Fitting a minibinder to a Legionella leucine-rich repeat protein

A lone tyrosine, the only aromatic side chain at the site, stands between a strand and a leucine-rich helical face of the target, a leucine-rich repeat-containing protein from Legionella pneumophila.

The target sequence is: MITTEILNIKNELIKRINTCSTQSDSRLDLSSLDLDRLSIDGLIETMQKIPKSVTTLNLSDNGLYQLGTEHLAAALTRLPKASPRLI

The starting minibinder, 69 residues long, is: QRRVRVELRVGEDGFNPPLYFYDENGRPARRVEFDLSRKRSRSPAAIARARAYAEELGRRTLEELRRQQ

Co-folded model of the target and the binder:
Amino acid sequence: MITTEILNIKNELIKRINTCSTQSDSRLDLSSLDLDRLSIDGLIETMQKIPKSVTTLNLSDNGLYQLGTEHLAAALTRLPKASPRLI
Amino acid sequence: QRRVRVELRVGEDGFNPPLYFYDENGRPARRVEFDLSRKRSRSPAAIARARAYAEELGRRTLEELRRQQ
């Protein structure tokens, strides 16, 4: 069951990811989005959607320290392989 | 094999260091920033706990990346 609060978090995530992808930004700020309210599967899904252009990902102020290292590692390893741009 | 490694840097005030992922040539490929604890603290005990969490996270992340190959 997806609640209104979870839907709002996911909608904001989609917005920031799409903006980042459209602009081919190397930085994506996902701080302060209450990501600790997502399930582990929801967090993994989010990581999988992050554009390959992103080389700096800000997840600060999301309470992720509350996760066990095994669960957070599982999410972090689902990030797509980064393809940084040469300038 | 050195395609990815995780590095922890503790900031000047002892909290929230980024995790760095390095490519096979040793260059930074990705940086992920997140909180290591609820509150920032300069106490040696709090810094040690945050460092231990980050080191364990780095090790597990590297293990998982290698398993996925």
């Amino acid at each position: 069951m997806i609640t209104t609060e979870i839907l709002n978090i996911k909608n904001e995530l989609i917005k920031r990811i799409n903006t980042c992808s459209t602009q081919s930004d190397s930085r994506l700020d996902l701080s302060s989005l209450d990501l600790d309210r997502l399930s582990i599967d929801g967090l993994i899904e989010t990581m999988q959607k992050i554009p390959k252009s992103v080389t700096t990902l800000n997840l600060s102020d999301n309470g992720l320290y509350q996760l066990g290292t095994e669960h957070l590692a599982a999410a972090l390893t689902r990030l797509p392989k980064a393809s940084p741009r040469l300038i | 094999q050195r395609r990815v490694r995780v590095e922890l840097r503790v900031g000047e005030d002892g909290f929230n260091p980024p995790l760095y992922f390095y490519d096979e040539n040793g260059r930074p490929a990705r940086r992920v920033e997140f909180d290591l604890s609820r509150k920032r603290s300069r106490s040696p005990a709090a810094i040690a706990r945050a460092r231990a969490y980050a080191e364990e996270l780095g090790r597990r992340t590297l293990e998982e990346l290698r398993r996925q190959q």

The binder's third strand pairs with the target backbone from T55 to S60, while its helix lies across target Y65 and the face running from T69 to T77. Every structure and outcome here is a model's prediction, and none comes from experiment. Each trial makes swaps in the parent, the best binder so far.

Trial 1 swaps Y to W at position 53 and E to R at position 64, helix residues resting on target Y65 and T69, and on T77, respectively. The variant is predicted to bind about as well as the parent, which stays. The tryptophan reaches target L72 but gives up a hydrogen bond to the L67 backbone, and the arginine forms a salt bridge with target E70. Gains and losses may cancel.

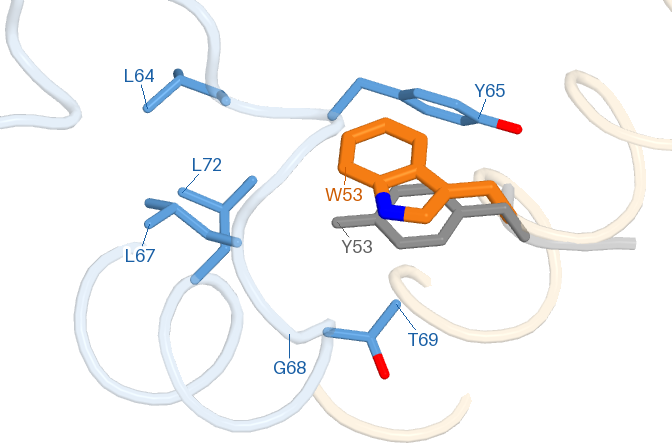
Y to W at position 53 beside target Y65, T69 and L72, with the old side chain gray, the new one orange and the target blue. The close-ups each come from a single predicted structure, whose polar contacts are dashed; the text follows the consensus of the predictions, so the two can differ.

Trial 2 swaps R to E at position 30 and E to V at position 33, on the pairing strand. The arginine touches target L79 and A82 and hydrogen-bonds to the P80 backbone; the glutamate pairs with the target through its own backbone. Predicted affinity goes down. No reliable pose emerges, perhaps partly because glutamate cannot donate arginine's hydrogen bond.

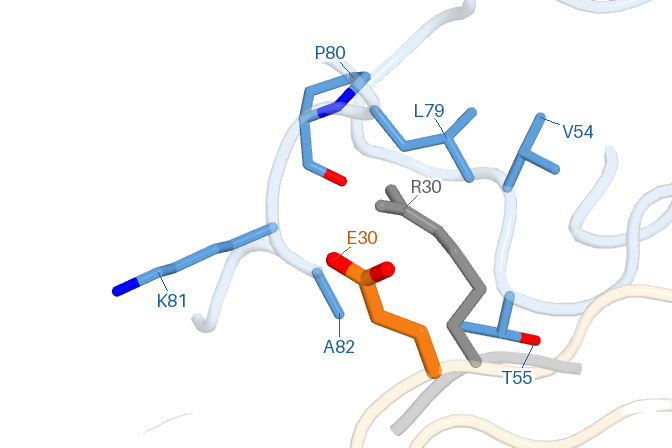
R to E at position 30 near target L79, P80 and A82.

Trial 3 swaps Y to E at position 53, over target Y65, and L to V at position 57, where the helix nestles among target T69, L72, A73 and L76. The variant is predicted to lose affinity. Glutamate only grazes target T69, and valine falls short of A73 and L76, suggesting that too little nonpolar surface is buried.

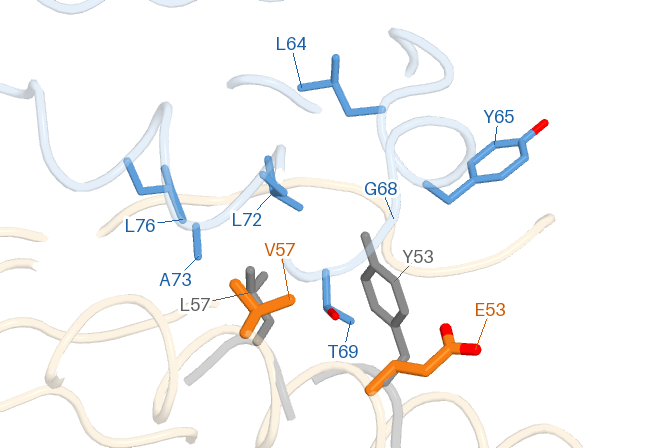
Y to E at position 53 and L to V at position 57, facing target Y65, T69 and L72.

Trial 4 revisits those two packing residues with Y to M at position 53 and L to Q at position 57. The computed change in binding is a large decrease. The binder cannot be placed with confidence; burying a polar amide against target leucines is a plausible cost.

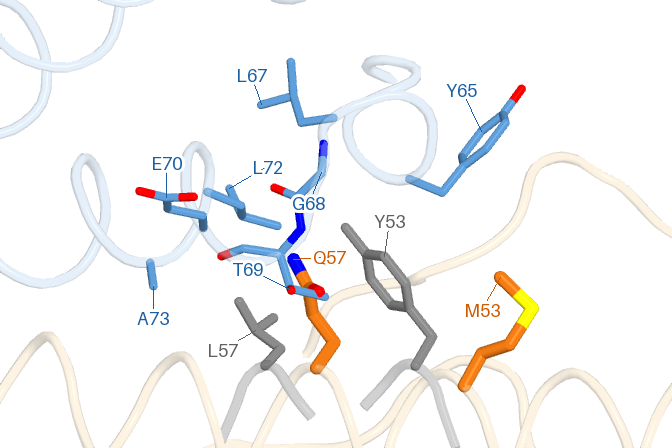
Y to M at position 53 and L to Q at position 57, laid onto the parent's pose near target Y65, T69 and L72.

Trial 5 swaps R to W at position 30, beside target L79 and P80, and E to D at position 33, in the backbone pairing. The variant is predicted to be about as good a binder, and the parent stays. Tryptophan keeps the hydrogen bond to target P80 and spreads over V54, T55 and L57, while aspartate preserves the pairing. Both seem to do their predecessors' jobs.

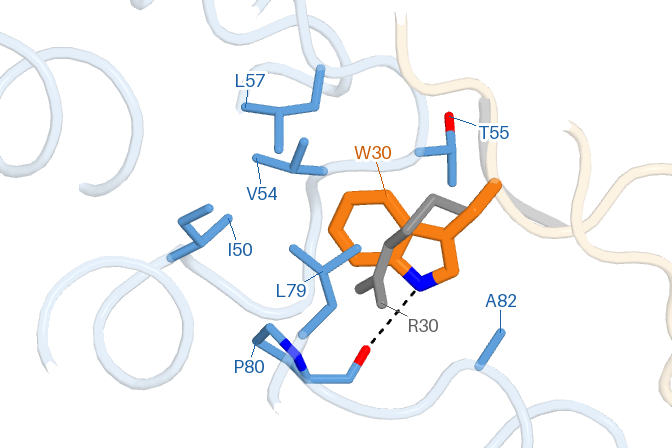
R to W at position 30 among target V54, L57, L79 and P80.

Trial 6 swaps R to M at position 3, a first-strand residue with no lasting target contact, and E to R at position 64, on target T77. Predicted affinity goes up, and this variant becomes the parent. Methionine brushes target P80, K81 and A82, and arginine lies along A73, A74 and T77. Wider helix coverage may help, as may removing a positive charge near target K81.

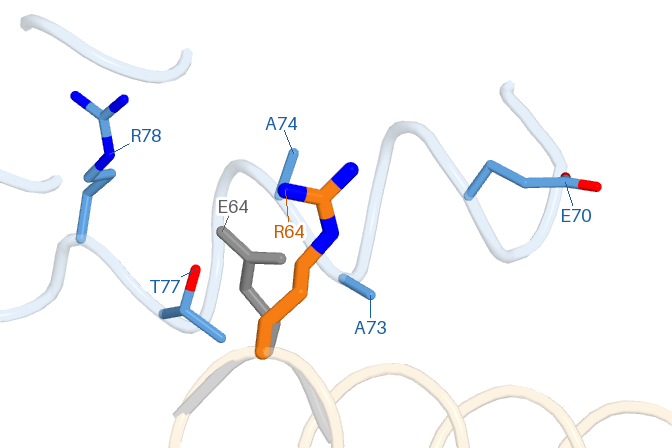
E to R at position 64 beside target E70, A73, A74 and T77.

Trial 7 swaps Y to W at position 53, on target Y65 and T69, and Q to M at position 68, which hydrogen-bonds to the target T77 backbone. The variant loses predicted affinity. Tryptophan adds target L64 and L72, but methionine hardly reaches T77, so the missing bond at the helix end may outweigh the added packing.

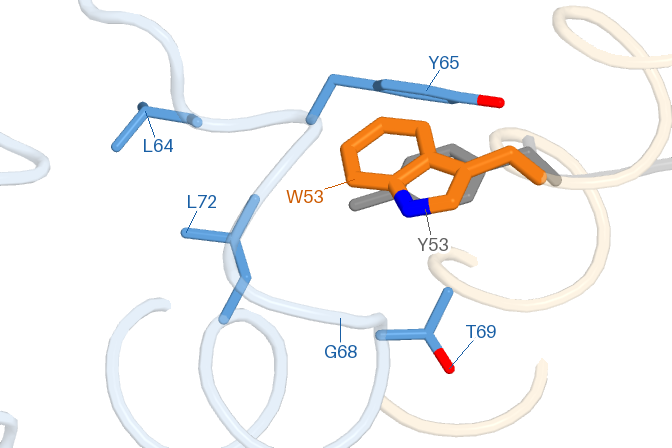
Y to W at position 53 near target L64, Y65, T69 and L72.

Trial 8 swaps F to Y at position 34, a loop residue on target L59, and L to F at position 57, against the target helix. Binding is expected to fall sharply. No dependable pose results, possibly because this nonpolar seam has no room for an added hydroxyl, a bulkier ring, or both.

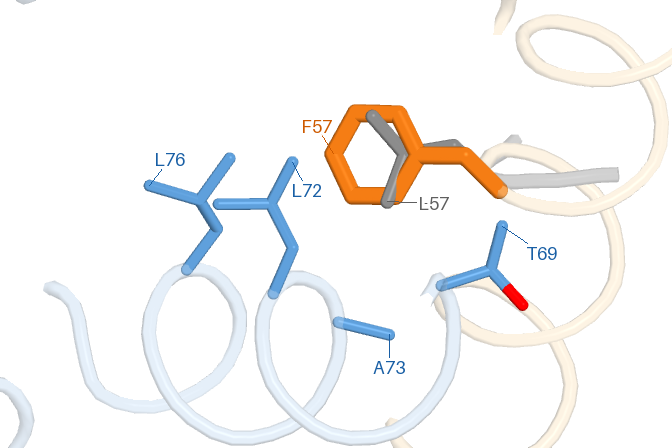
L to F at position 57 facing target T69, L72, A73 and L76.

Trial 9 swaps P to I at position 18, a second-strand residue without steady target contact, and Y to W at position 53, on target Y65 and T69. The variant is predicted to be the stronger binder and becomes the parent. Tryptophan again reaches target L72, and salt bridges join binder E24 to target K81 and binder R38 to target D61. Isoleucine stays off the interface but may suit a strand better than proline. Given tryptophan's mixed showing, neither swap can claim the gain alone.

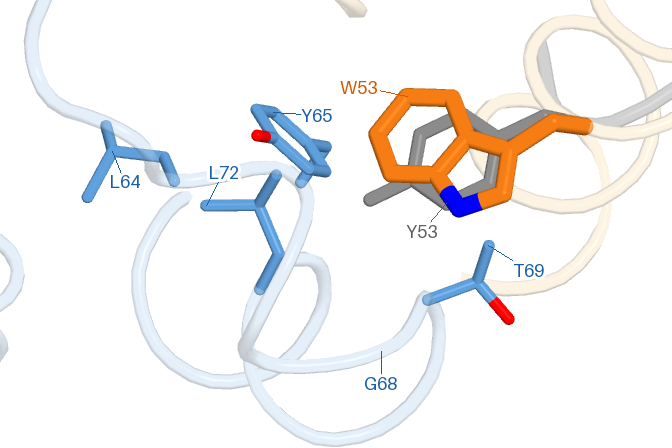
Y to W at position 53 with target Y65, T69 and L72.

Trial 10 swaps E to V at position 33, paired with the target backbone, and L to Y at position 57, against target L72 and L76. Modelled affinity drops steeply. The pose becomes uncertain, and tyrosine is plausibly too large for the leucine's niche.

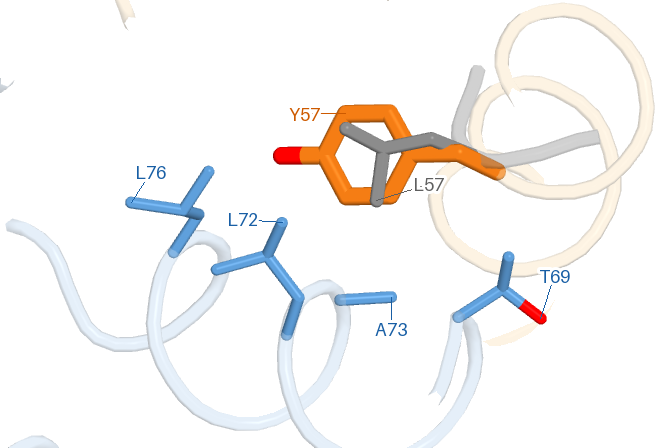
L to Y at position 57 near target T69, L72, A73 and L76.

Trial 11 swaps R to L at position 31, whose backbone pairs with target T55 and L57, and Q to L at position 68, hydrogen-bonded to target T77. The variant is predicted to lose affinity. Binder L31 keeps the pairing and touches target T56, but binder L68 cannot make glutamine's bond, a likely cost shared with trial 7.

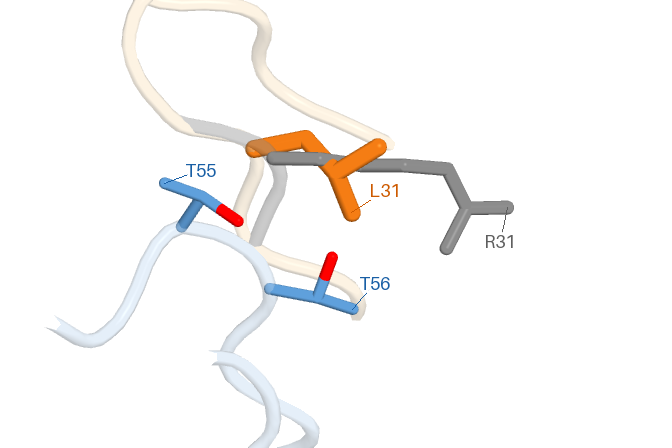
R to L at position 31 beside target T55 and T56.

Trial 12 swaps F to H at position 34, now on target L59, L72 and L76, and L to A at position 65, on target T77. The predicted change is a large decrease in binding. Histidine retains only target L59, alanine scarcely meets T77, and bonds to target S60 and D61 disappear. Thinner hydrophobic packing may loosen the neighboring strand end.

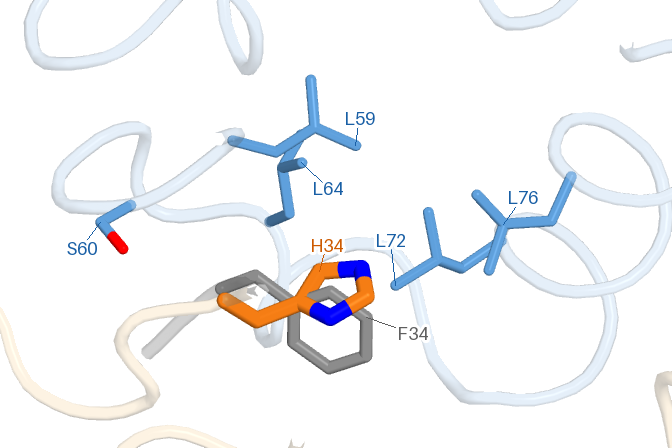
F to H at position 34 among target L59, L72 and L76.

Trial 13 swaps N to K at position 16, a second-strand residue grazing target S60, and F to L at position 34, on target L59, L72 and L76. The variant is expected to be the stronger binder and becomes the parent. Lysine makes no lasting contact, leucine holds target L59 and L72, and binder D35 gains a hydrogen bond to the target N62 backbone. A smaller but still nonpolar side chain may let the loop settle, though the lysine could contribute.

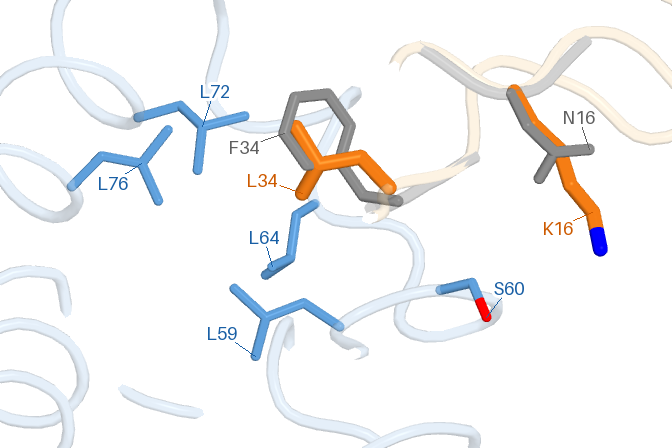
F to L at position 34 and N to K at position 16, with target L59, S60 and L72.

Trial 14 swaps E to R at position 24, salt-bridged to target K81, and D to A at position 35, hydrogen-bonded to the backbone of target D61 and N62. Predicted affinity holds steady, and the parent stays. The bridge goes, but alanine's backbone bonds to target S60 and D61 and binder R40 meets target Y65, which may compensate.

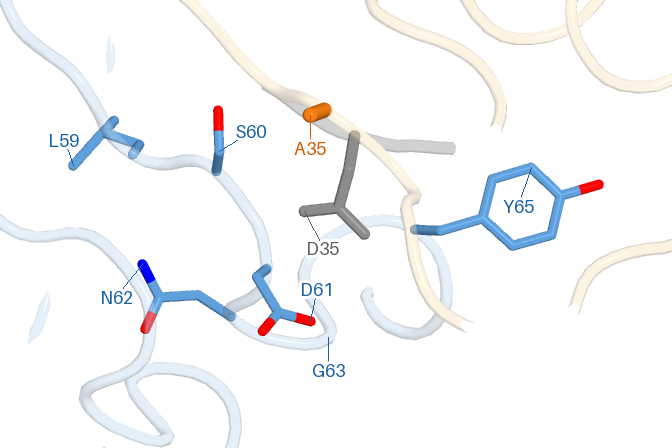
D to A at position 35 beside target S60, D61 and N62.

Trial 15 swaps R to Y at position 30, bonded to the backbone of target V54 and P80, and D to P at position 35, bonded to that of D61 and N62. The variant loses much of its predicted affinity. Of those bonds only the one to P80 survives, and binder E33 unpairs from target S60. Proline, lacking a backbone hydrogen to donate, may disrupt the strand end where alanine does not.

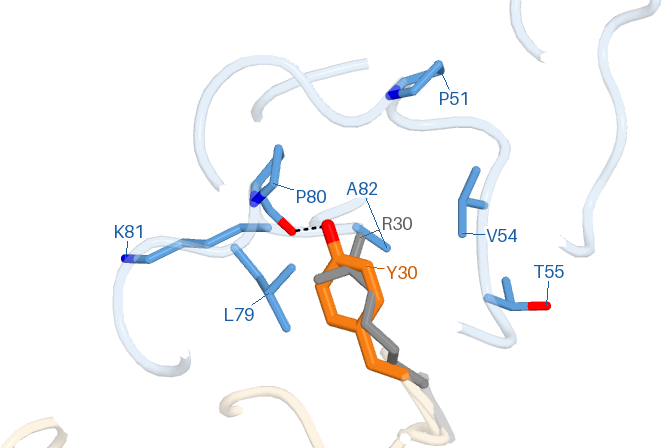
R to Y at position 30 near target V54, L79 and P80.

Trial 16 swaps L to W at position 19, a second-strand residue brushing target L76, and L to Y at position 57, seated on the target helix. Computed binding decreases greatly. No trustworthy pose appears, as in every trial with a ring at position 57, which suggests crowding.

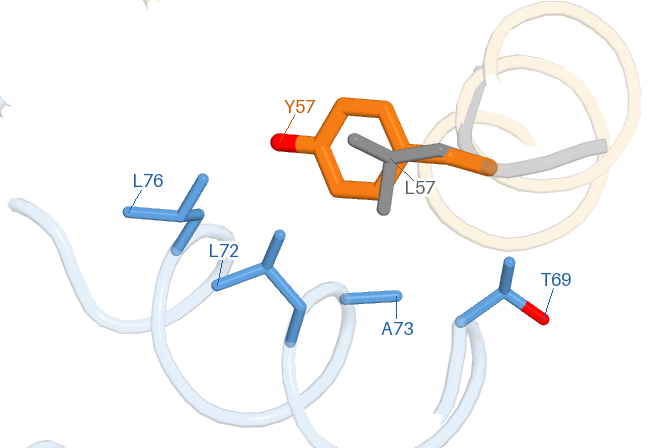
L to Y at position 57 beside target L72, A73 and L76.

Trial 17 swaps R to I at position 60, which hydrogen-bonds to target T69 and salt-bridges E70, and R to N at position 64, along target A73, A74 and T77. Versus the parent, the variant is predicted to be the weaker binder. Isoleucine touches target T69 and A73, and asparagine bonds to T77. These shorter, neutral residues apparently cannot replace the arginines' reach and charge near target E70.

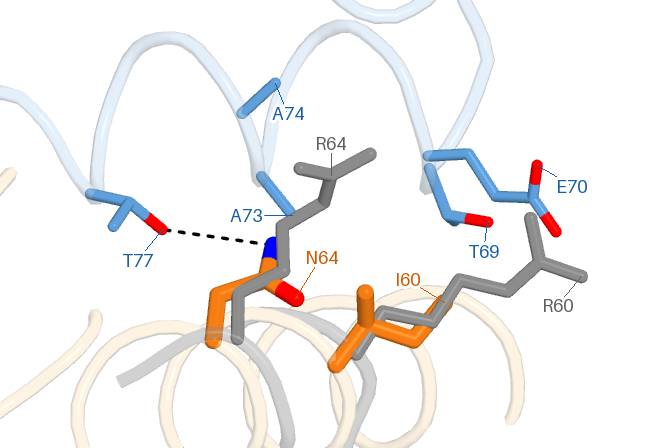
R to I at position 60 and R to N at position 64, along target T69, E70, A73 and T77.

Trial 18 swaps E to N at position 33, in the pairing and touching target N58, and L to I at position 34, on target L59 and L72. Expected affinity goes down sharply. Asparagine keeps glutamate's contacts, but isoleucine only skims the target leucines, and binder D35 loses its bond to target N62. Branching next to the backbone may fit this spot poorly.

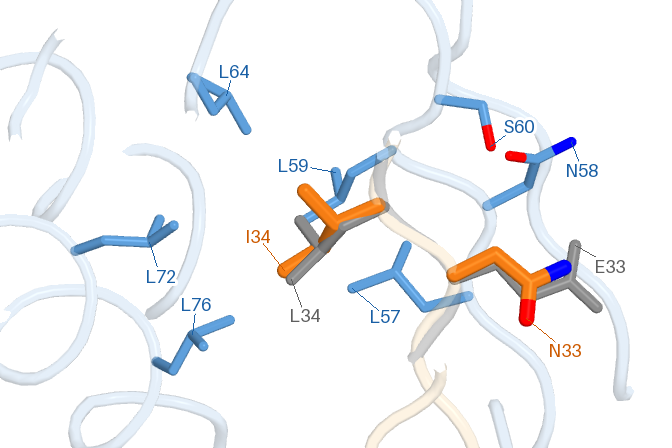
E to N at position 33 and L to I at position 34, near target N58, L59 and L72.

Trial 19 swaps E to Q at position 24, the partner of target K81, and D to A at position 35, bonded to target D61 and N62. The variant keeps its predicted affinity, and the parent stays. Alanine again bonds through its backbone to target S60 and D61, and the lost salt bridge again looks dispensable.

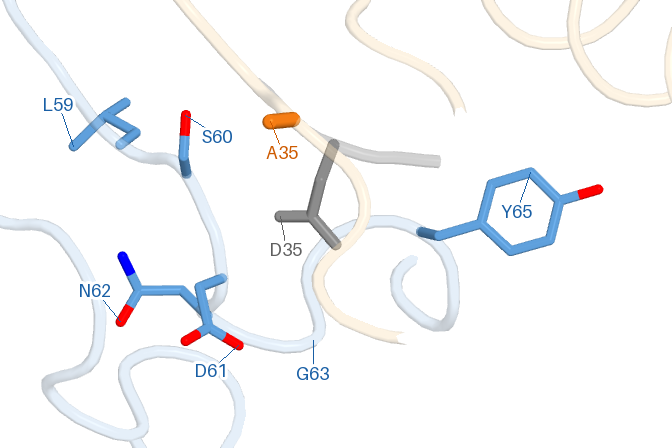
D to A at position 35 with target S60, D61 and N62.

The best design comes from trial 13 and is predicted to bind far better than the start. It carries M3, K16, I18, L34, W53 and R64.

Its sequence is: QRMVRVELRVGEDGFKPILYFYDENGRPARRVELDLSRKRSRSPAAIARARAWAEELGRRTLERLRRQQ

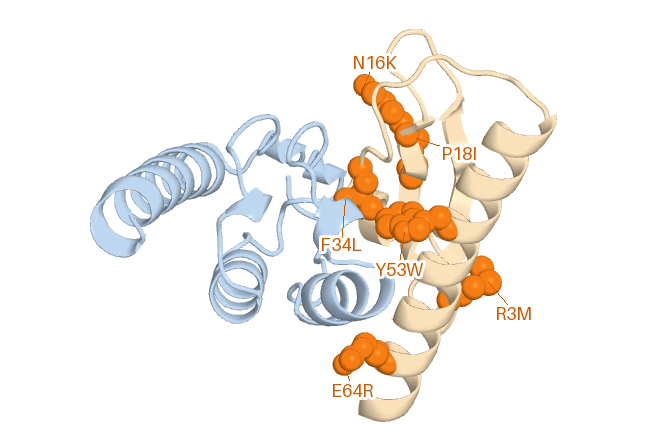
The final complex, target pale blue and binder pale orange, with side chains that differ from the start as orange spheres.

The predictions favor a binder that pairs a strand with this target and fills the nonpolar seam beside it, although paired swaps leave each residue's share an inference. Binder positions 31 and 33 work mainly through their backbones, with V32 resting on target L57 and L59. Position 30 suits a large hydrogen-bond donor, arginine or tryptophan, and position 35 accepts aspartate or alanine. In the seam, the favored residues are leucine at 57, leucine or phenylalanine at 34, and tryptophan or tyrosine at 53 over target Y65. Along the binder helix, they are arginines at 60 and 64 near target E70, then leucine at 65 and a hydrogen-bonding glutamine at 68 against target T77. The predictions disfavor variants with aromatic, polar or smaller residues at 57, polar rings or isoleucine at 34, proline at 35, glutamate at 30 or 53, and nonpolar residues at 68.